# Side-chain replacements in a nanobody against FliS

The target was the bacterial flagellar secretion chaperone FliS.

Target sequence: MFGGFGNRAAAYAKVSVETGVNTADPHKLILMLFDGALLQVRTAGIAIGNQDIPGKGTAISKAIEIIINGLKVSLDMNAGGELAQRLAALYDYMSERLLYANLHNSQPALDEVAGLLATLREAWAEIRSQVQPSAA

Starting nanobody, numbered sequentially along the chain rather than by an antibody scheme: QVQLVESGGGMVQPGGSLRLSCAASGFMFDLYGMSWVRRAPGKGPEWVSTILGLDQYTDYADSVKGRFTISRDNAKNTLYLQMNSLKPEDTALYYCAKNKHLYSPLLFYWGQGTQVTVSS

Predicted structure:
């Protein structure tokens, strides 16, 4: 799969495109990533219960994609210091637990990841309420 | 091996309509934001529209708002652009593009493009 990335990445590097998604609310976007990952973890649990092996695999793969290529890549490792490093490690841990759940059809591993995601989501939502409500 | 293949371009008179399609493969299409970008003769690339994957939020360049509608069919891995009330300044090569990350403003891949020509 490496040739396709190389060719398109090179073409992309030669073109500077300013996206017009100017009103994107970064706080809301992170909440949507948490909600998306939670949905996929729950979908995997349902798929395990229904003995739907392809559905389980797809949901787990999507959860990992959201966690790694959405939540983890959103971290600013240089500015975030030790907290960002700990969150990155936690996201990696979640990915490992999801791979374990996929291999062993483990509801407990799915529940663990869902709990962690829900906890982080609630903490992130509370930051918004402390910053946003005064229209400041 | 991300692949983006555009189609649906052509010649049309001012005021006409066209519907562009982009067949996508090689990635989890429904998770990623997708965009249309155009390159008019002698000009650099211009962002046209974006649709996000997870909540399907849409946004448009001011020059096309109210005339163009971006949409996606995740079951078919296909992105669409409905272009109405076309103007000569809409003449361009239109590209389908994939965001680098789920919510990155950076566009990572380009298709080969489909030509739209609006002239009398």
């Amino acid at each position: 799969m490496f040739g396709g990335f190389g060719n398109r990445a090179a073409a992309y590097a030669k073109v500077s495109v300013e996206t017009g998604v100017n009103t994107a609310d970064p706080h809301k976007l992170i909440l949507m990533l948490f909600d998306g990952a939670l949905l996929q973890v729950r979908t995997a649990g349902i798929a395990i219960g229904n003995q739907d092996i392809p559905g389980k695999g797809t949901a787990i793969s999507k959860a990992i994609e959201i966690i790694i290529n959405g939540l983890k890549v959103s971290l600013d490792m240089n500015a975030g210091g030790e907290l960002a490093q700990r969150l990155a490690a936690l996201y990696d841990y979640m990915s490992e637990r999801l791979l374990y759940a996929n291999l062993h059809n483990s509801q407990p591993a799915l529940d663990e990841v869902a709990g962690l995601l829900a906890t982080l989501r609630e903490a992130w939502a509370e930051i918004r309420s402390q910053v946003q409500p005064s229209a400041a | 091996q991300v692949q983006l293949v555009e189609s649906g371009g052509g010649m049309v008179q001012p005021g006409g309509s066209l519907r562009l399609s982009c067949a996508a493969s090689g990635f989890m299409f429904d998770l990623y934001g997708m965009s249309w970008v155009r390159r008019a003769p002698g000009k650099g690339p211009e962002w046209v529209s974006t649709i996000l994957g997870l909540d399907q939020y849409t946004d448009y360049a001011d020059s096309v708002k109210g005339r163009f509608t971006i949409s996606r069919d995740n079951a078919k891995n296909t992105l669409y652009l409905q272009m109405n009330s076309l103007k000569p300044e809409d003449t361009a090569l239109y590209y389908c593009a994939k965001n680098k990350h789920l919510y990155s403003p950076l566009l990572f891949y380009w298709g080969q493009g489909t030509q739209v020509t609006v002239s009398s």

All structures and binding outcomes here were computed, and only experiments could confirm them.

## CDR3 and its neighbouring loops

Round 1 changed the nanobody's Y to K at position 32, Y to W at 103, F to D at 108 and Y to I at 109. Y32 had hydrogen-bonded to FliS E65 and Y103 had rested on FliS L29, while the others lacked stable contacts. This variant's predicted engagement faded sharply. It could not be placed reliably on the target, leaving the cause unclear, and the starting design remained the incumbent.

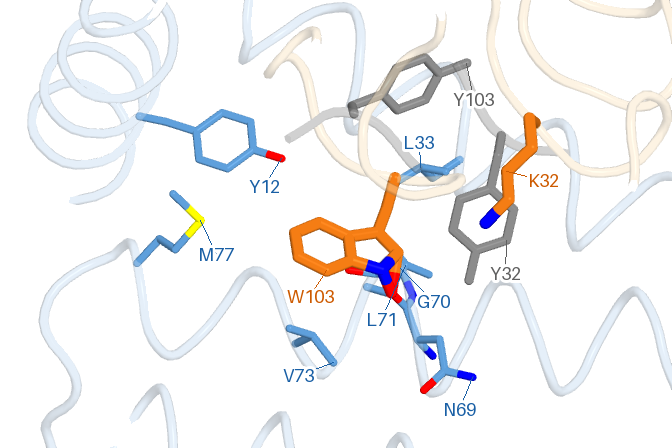
Y to W at 103 and Y to K at 32, with old side chains gray, new ones orange and FliS residues, including Y12, L33 and N69, blue. Each close-up shows one of several predicted models, with close polar atoms joined by dashes; the text follows the consensus of the predictions, so the two can differ.

Round 2 tried M to P at position 28, L to D at 52, Y to F at 103 and L to A at 106. M28 had lain against FliS S61, K62 and E65. Y103 had touched FliS L29, which L52 only grazed, and L106 had no regular partner. The set pushed predicted binding downward and was dropped. No dependable binding geometry emerged to explain why.

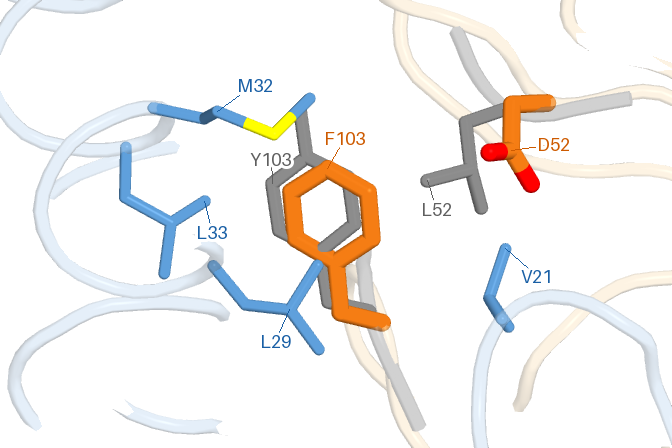
Y to F at 103 and L to D at 52, with FliS V21, L29, M32 and L33.

Round 3 changed H to N at position 101, a CDR3 site touching FliS V73. What this did to modelled binding was strengthen it greatly, and the variant became the incumbent. N101 reached FliS N69 as well as V73, and neighbouring L102 gained contact with FliS E65. The smaller amide may have let the loop settle closer to this helix.

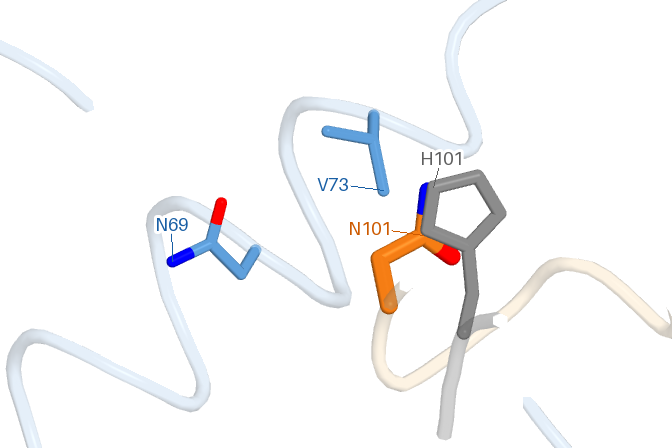
H to N at 101, with FliS N69 and V73.

Round 4 changed P to L at position 105, where proline had brushed FliS V15 and N22. Predicted binding was impaired, so proline stayed. The nanobody shifted, forming a backbone hydrogen bond between L105 and FliS T19 and new contacts along FliS V21 to T23, while L102 left FliS E65. Proline's ring restricts the backbone, and that restraint perhaps mattered more than the added contacts.

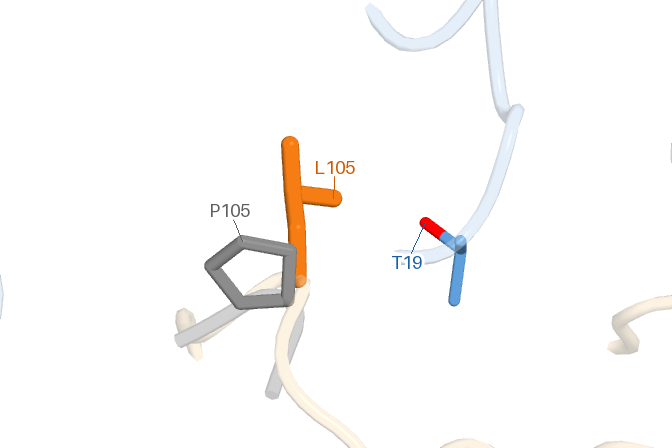
P to L at 105 beside FliS T19, with the old binder laid onto the new pose.

## CDR2 and the CDR3 tip

Round 5 changed Y to D at position 57, which had leaned on FliS V21. Engagement was predicted to remain about steady, and the incumbent stood. In a shifted pose, D57 formed a salt bridge with FliS K28, plausibly just repaying the lost aromatic packing.

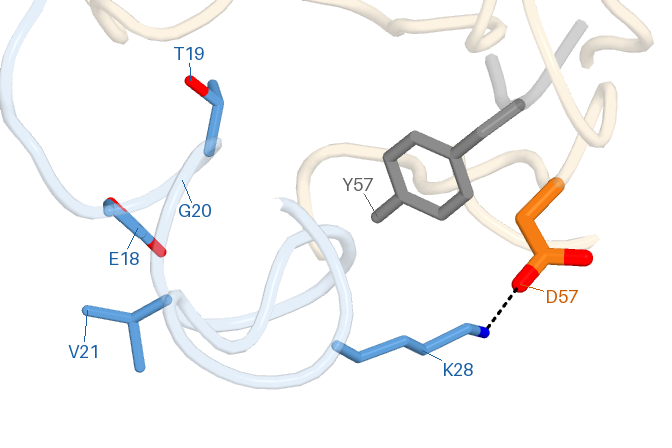
Y to D at 57, with FliS V21 and K28.

Round 6 combined L to N at position 52, D to W at 55, N to Y at 101 and L to V at 102. On FliS, L52 had touched V21; D55 had met M32; N101 had met N69 and V73; and L102 had nestled among L33, E65, I66 and N69. The combination drove computed binding steeply downward and was discarded. The pose moved, W55 added FliS L29, Y101 kept the same partners and N52 disengaged. V102 retained a backbone hydrogen bond to FliS N69 but lost FliS L33 and I66, suggesting that valine was too short for that hydrophobic patch.

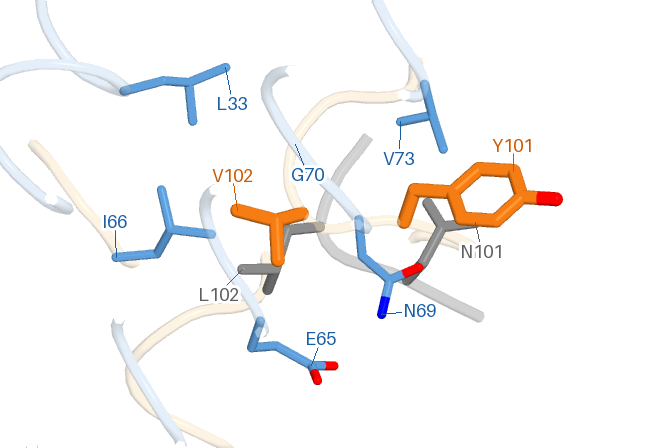
L to V at 102 and N to Y at 101, with FliS L33, I66, N69 and V73.

Round 7 combined Y to D at position 57, N to H at 99, L to E at 106 and F to D at 108. Y57 had contacted FliS V21, N99 had skimmed FliS N22, and the others had no lasting partners. The effect on predicted binding was to strengthen it, and all four entered the incumbent. As the nanobody repositioned, D57 paired with FliS K28, E106 met FliS A13, L52 and D59 reached FliS T23, and W110 met FliS R8. H99 and D108 made no stable contact. Since D57 alone had been neutral, the gain presumably needed at least one of its companions.

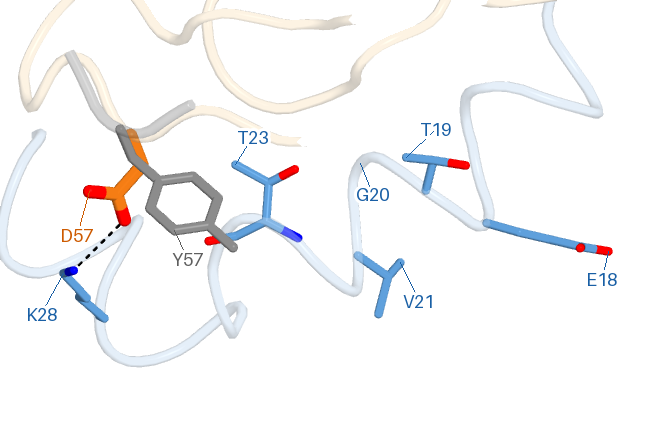
Y to D at 57, with FliS V21, T23 and K28.

Round 8 changed D to V at position 55 and S to F at 104. D55 had formed a salt bridge with FliS K28 and touched FliS M32, whereas S104 had no consistent contact. Modelled binding was improved, and this variant became the incumbent. The pose adjusted, with V55 still on FliS M32 and E106 leaving FliS A13. F104 spread across FliS A11, Y12, V15 and V73. Covering that largely nonpolar surface was the likelier source of the gain, although neither replacement was tested alone.

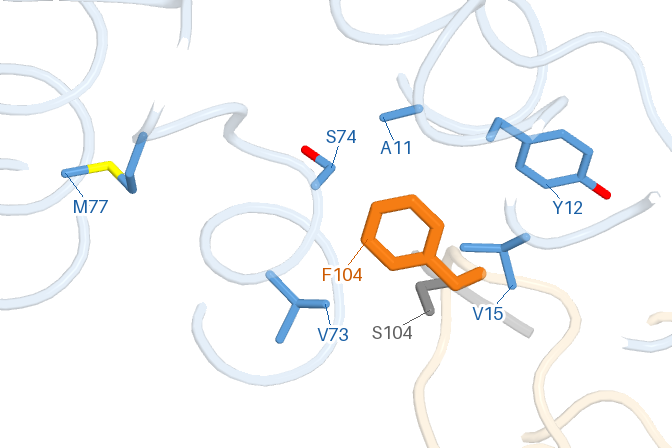
S to F at 104, with FliS A11, Y12, V15 and V73.

Round 9 tried V to Y at position 55 and D to E at 57, whose FliS partners had been M32 and K28 respectively. The variant's expected engagement stayed roughly level, and it was not adopted. Y55 touched FliS K28 and M32, E57 kept the salt bridge, and L54 reached FliS I66. This part of CDR2 seemed tolerant of larger side chains.

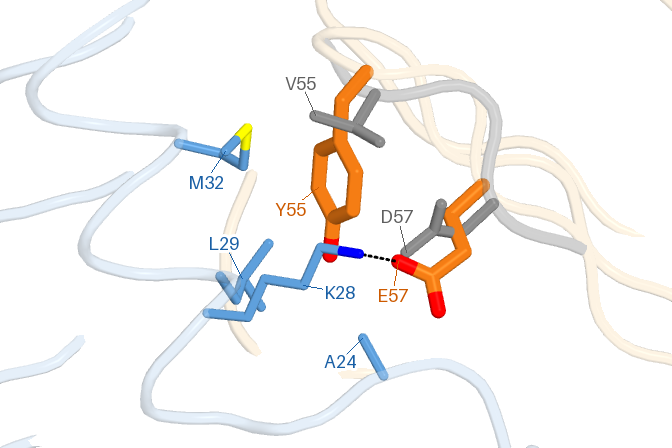
V to Y at 55 and D to E at 57, with FliS K28 and M32.

## The loops along the FliS helices

Round 10 changed D to A at position 30 and P to L at 105. D30 had made a salt bridge with FliS K62. P105 by now sat against FliS Y12, V15, S16 and V21, its backbone hydrogen-bonded to FliS T19. The pair pushed predicted binding far downward and was rejected. No trustworthy pose was found, though alanine could not form the salt bridge and L105 had already fared poorly alone.

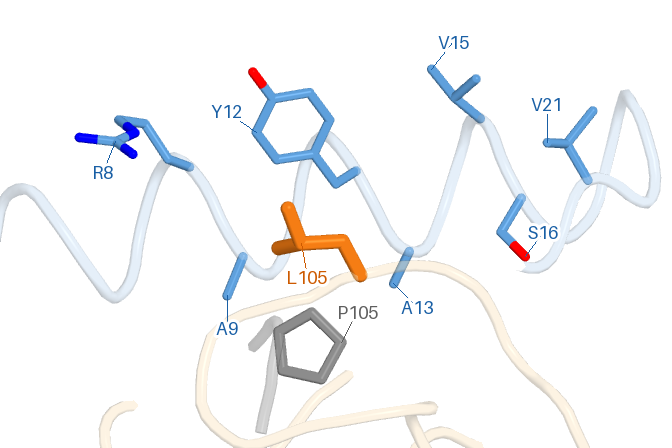
P to L at 105, with FliS Y12, V15, S16 and V21.

Round 11 introduced V to K at position 55, D to N at 59, Y to V at 103 and L to I at 107. V55, D59 and L107 had touched FliS M32, T23 and V21 respectively. Y103 had lodged among FliS Y12, P26, L29, I30 and S74, hydrogen-bonding to the backbone of FliS R8. What the set did to computed binding was weaken it severely, so the incumbent held. In the altered pose, V103 reached only FliS L29 and G70, I107 barely engaged, and D57 lost its salt bridge, although K55 added FliS L29 and N59 bonded to FliS G20. An underfilled pocket and a positive charge near FliS K28 may both have contributed.

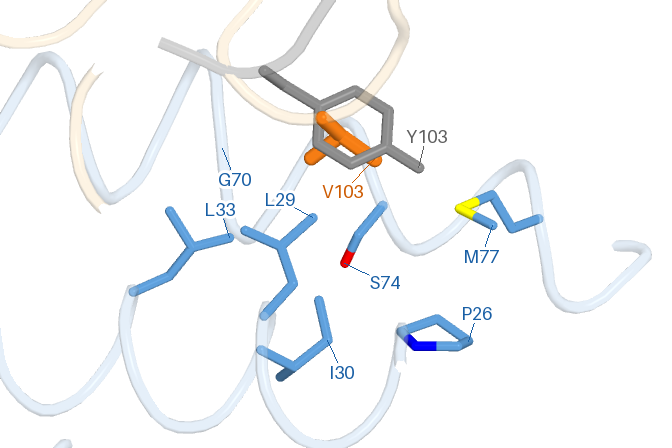
Y to V at 103, with FliS P26, L29, I30 and G70.

Round 12 changed L to W at position 31 and L to F at 102. L31 had rested on FliS K62, E65 and I66, and L102 on FliS L33, I66 and N69. Predicted binding was badly impaired, and both leucines stayed. The variant had no reliable placement, so crowding around FliS I66 was only a possible explanation.

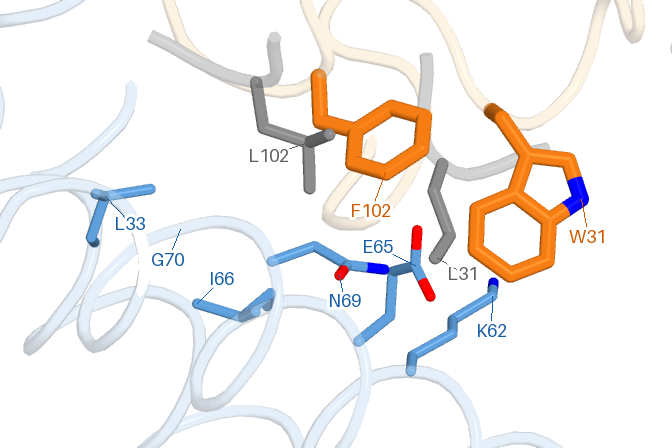
L to F at 102 and L to W at 31, with FliS L33, K62, I66 and N69.

Round 13 tried V to D at position 55, D to E at 57, Y to L at 103 and F to S at 104. The CDR2 pair had contacted FliS M32 and K28, while the aromatics had covered a surface including FliS Y12, L29 and V73. Modelled engagement fell away sharply, leaving the incumbent in place. Despite a shift, D55 and E57 kept those CDR2 contacts. L103 touched FliS L29, L33 and S74 without the hydrogen bond, and S104 lost contact, pointing to the missing rings as the probable cause.

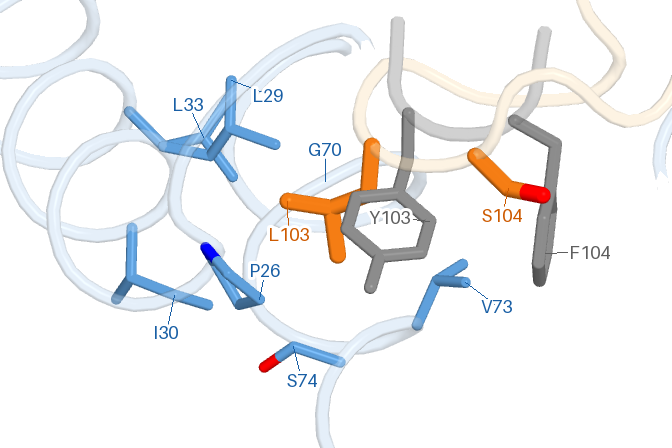
Y to L at 103 and F to S at 104, with FliS L29, L33, V73 and S74.

Round 14 changed L to R at position 102 and P to Y at 105. L102 had contacted FliS L33, I66 and N69, and P105 the stretch from FliS Y12 to V21. Together they sent expected binding far downward and were set aside. No credible pose resulted, but a charge on a hydrophobic patch and a less restrained loop were plausible liabilities.

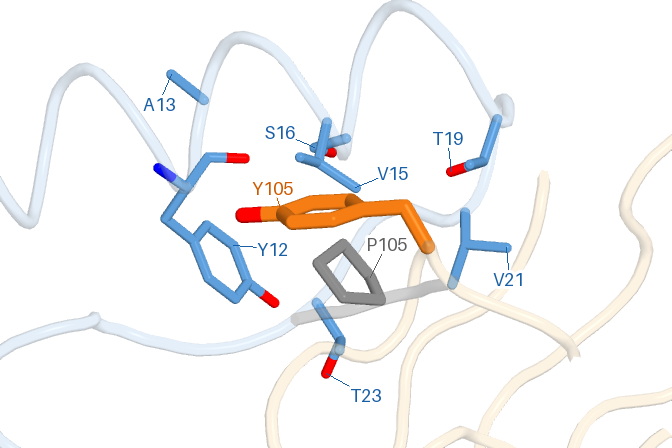
P to Y at 105 near FliS Y12, V15 and V21, with the variant laid onto the earlier design's pose.

Round 15 changed L to F at position 31 and Y to F at 103. L31 had touched FliS K62, E65 and I66, and Y103 had bonded to the FliS R8 backbone from its pocket. The effect on predicted binding was to weaken it greatly, and neither was kept. F103 preserved the packing but, lacking a hydroxyl, lost the hydrogen bond. F31 exchanged FliS E65 for Q40. Either change could have been responsible.

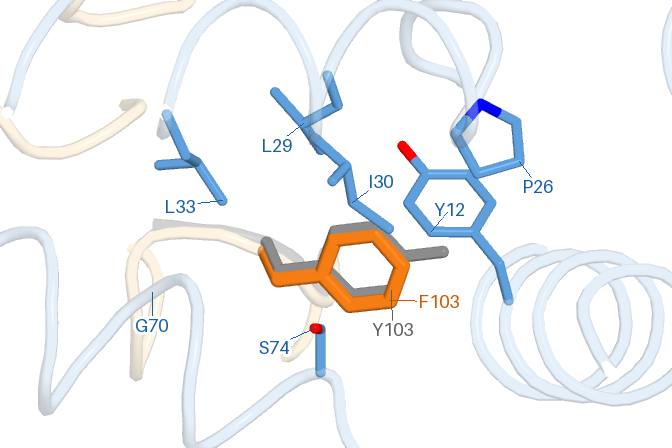
Y to F at 103, with FliS Y12, P26, L29, I30 and S74.

Round 16 combined M to L at position 28, L to W at 52, Y to L at 103 and F to S at 104. M28 had spanned FliS S61, K62 and E65, L52 had grazed FliS T23, A24, L29 and M32, and the aromatics had occupied their sites around FliS Y12. Computed binding was heavily impaired, and the incumbent stood. The nanobody moved and W52 reached FliS V21, but L28 lost FliS S61, L103 touched only FliS L29 and L33, S104 disengaged and the D57 salt bridge broke. As in round 13, losing the CDR3 rings probably contributed.

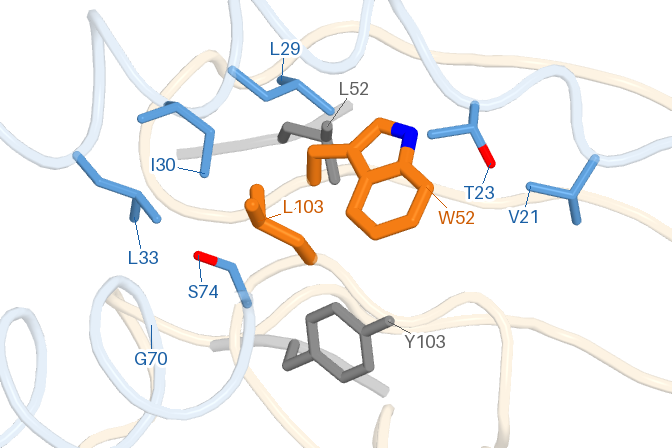
Y to L at 103 and L to W at 52, with FliS V21, L29 and L33.

Round 17 changed D to Y at position 30 and P to N at 105. D30 had paired with FliS K62, and P105 had fitted against FliS Y12, V15, S16 and V21. The variant's predicted engagement dropped steeply, and it was not retained. In the shifted complex, Y30 touched FliS K62 without a salt bridge, L31 lost that lysine, and N105 kept only FliS V21. Both the charge pairing and proline's fit may have mattered.

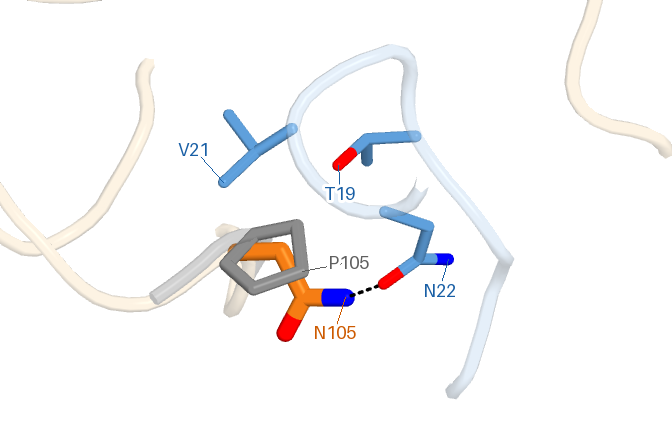
P to N at 105 near FliS T19, V21 and N22, with the old binder laid onto the new pose.

## The whole interface

The best design was the incumbent from round 8, predicted to bind far better than the start, with a confidently modelled interface. It carried V55, D57, H99, N101, F104, E106 and D108.

Final sequence: QVQLVESGGGMVQPGGSLRLSCAASGFMFDLYGMSWVRRAPGKGPEWVSTILGLVQDTDYADSVKGRFTISRDNAKNTLYLQMNSLKPEDTALYYCAKHKNLYFPELDYWGQGTQVTVSS

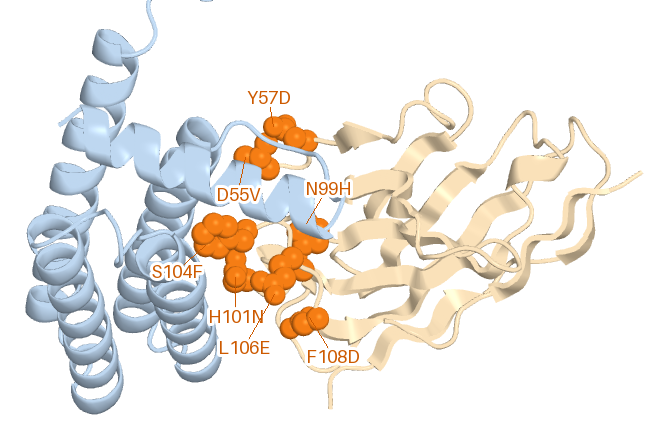
The final complex, with FliS pale blue, the nanobody pale orange and side chains that differ from the start as orange spheres.

The predictions favored a binder anchored by CDR3 positions 101 to 105. Compact, polar N101 beside FliS V73 gave the clearest gain from a single replacement. The other preferences rested mostly on combined replacements: leucine at 102 against FliS L33 and I66, tyrosine at 103 to fill its pocket and bond to the FliS R8 backbone, phenylalanine at 104 across FliS Y12 and V73, and proline at 105.

Around that core, the favored design kept M28, L31 and hydrogen-bonding Y32 along the helix bearing FliS E65, with acidic D30 opposite FliS K62. Hydrophobic L54 covered FliS M32 and L33, while W47 and L107 met FliS V21. Positions 55 and 57 were more forgiving, accepting valine or tyrosine at 55 and either acid at 57 beside FliS K28.

The predictions disfavored variants that removed the rings at 103 and 104, replaced P105, gave up the acid at 30, enlarged L31, or made position 102 shorter, bulkier or charged. Extra contacts alone did not guarantee better predicted binding.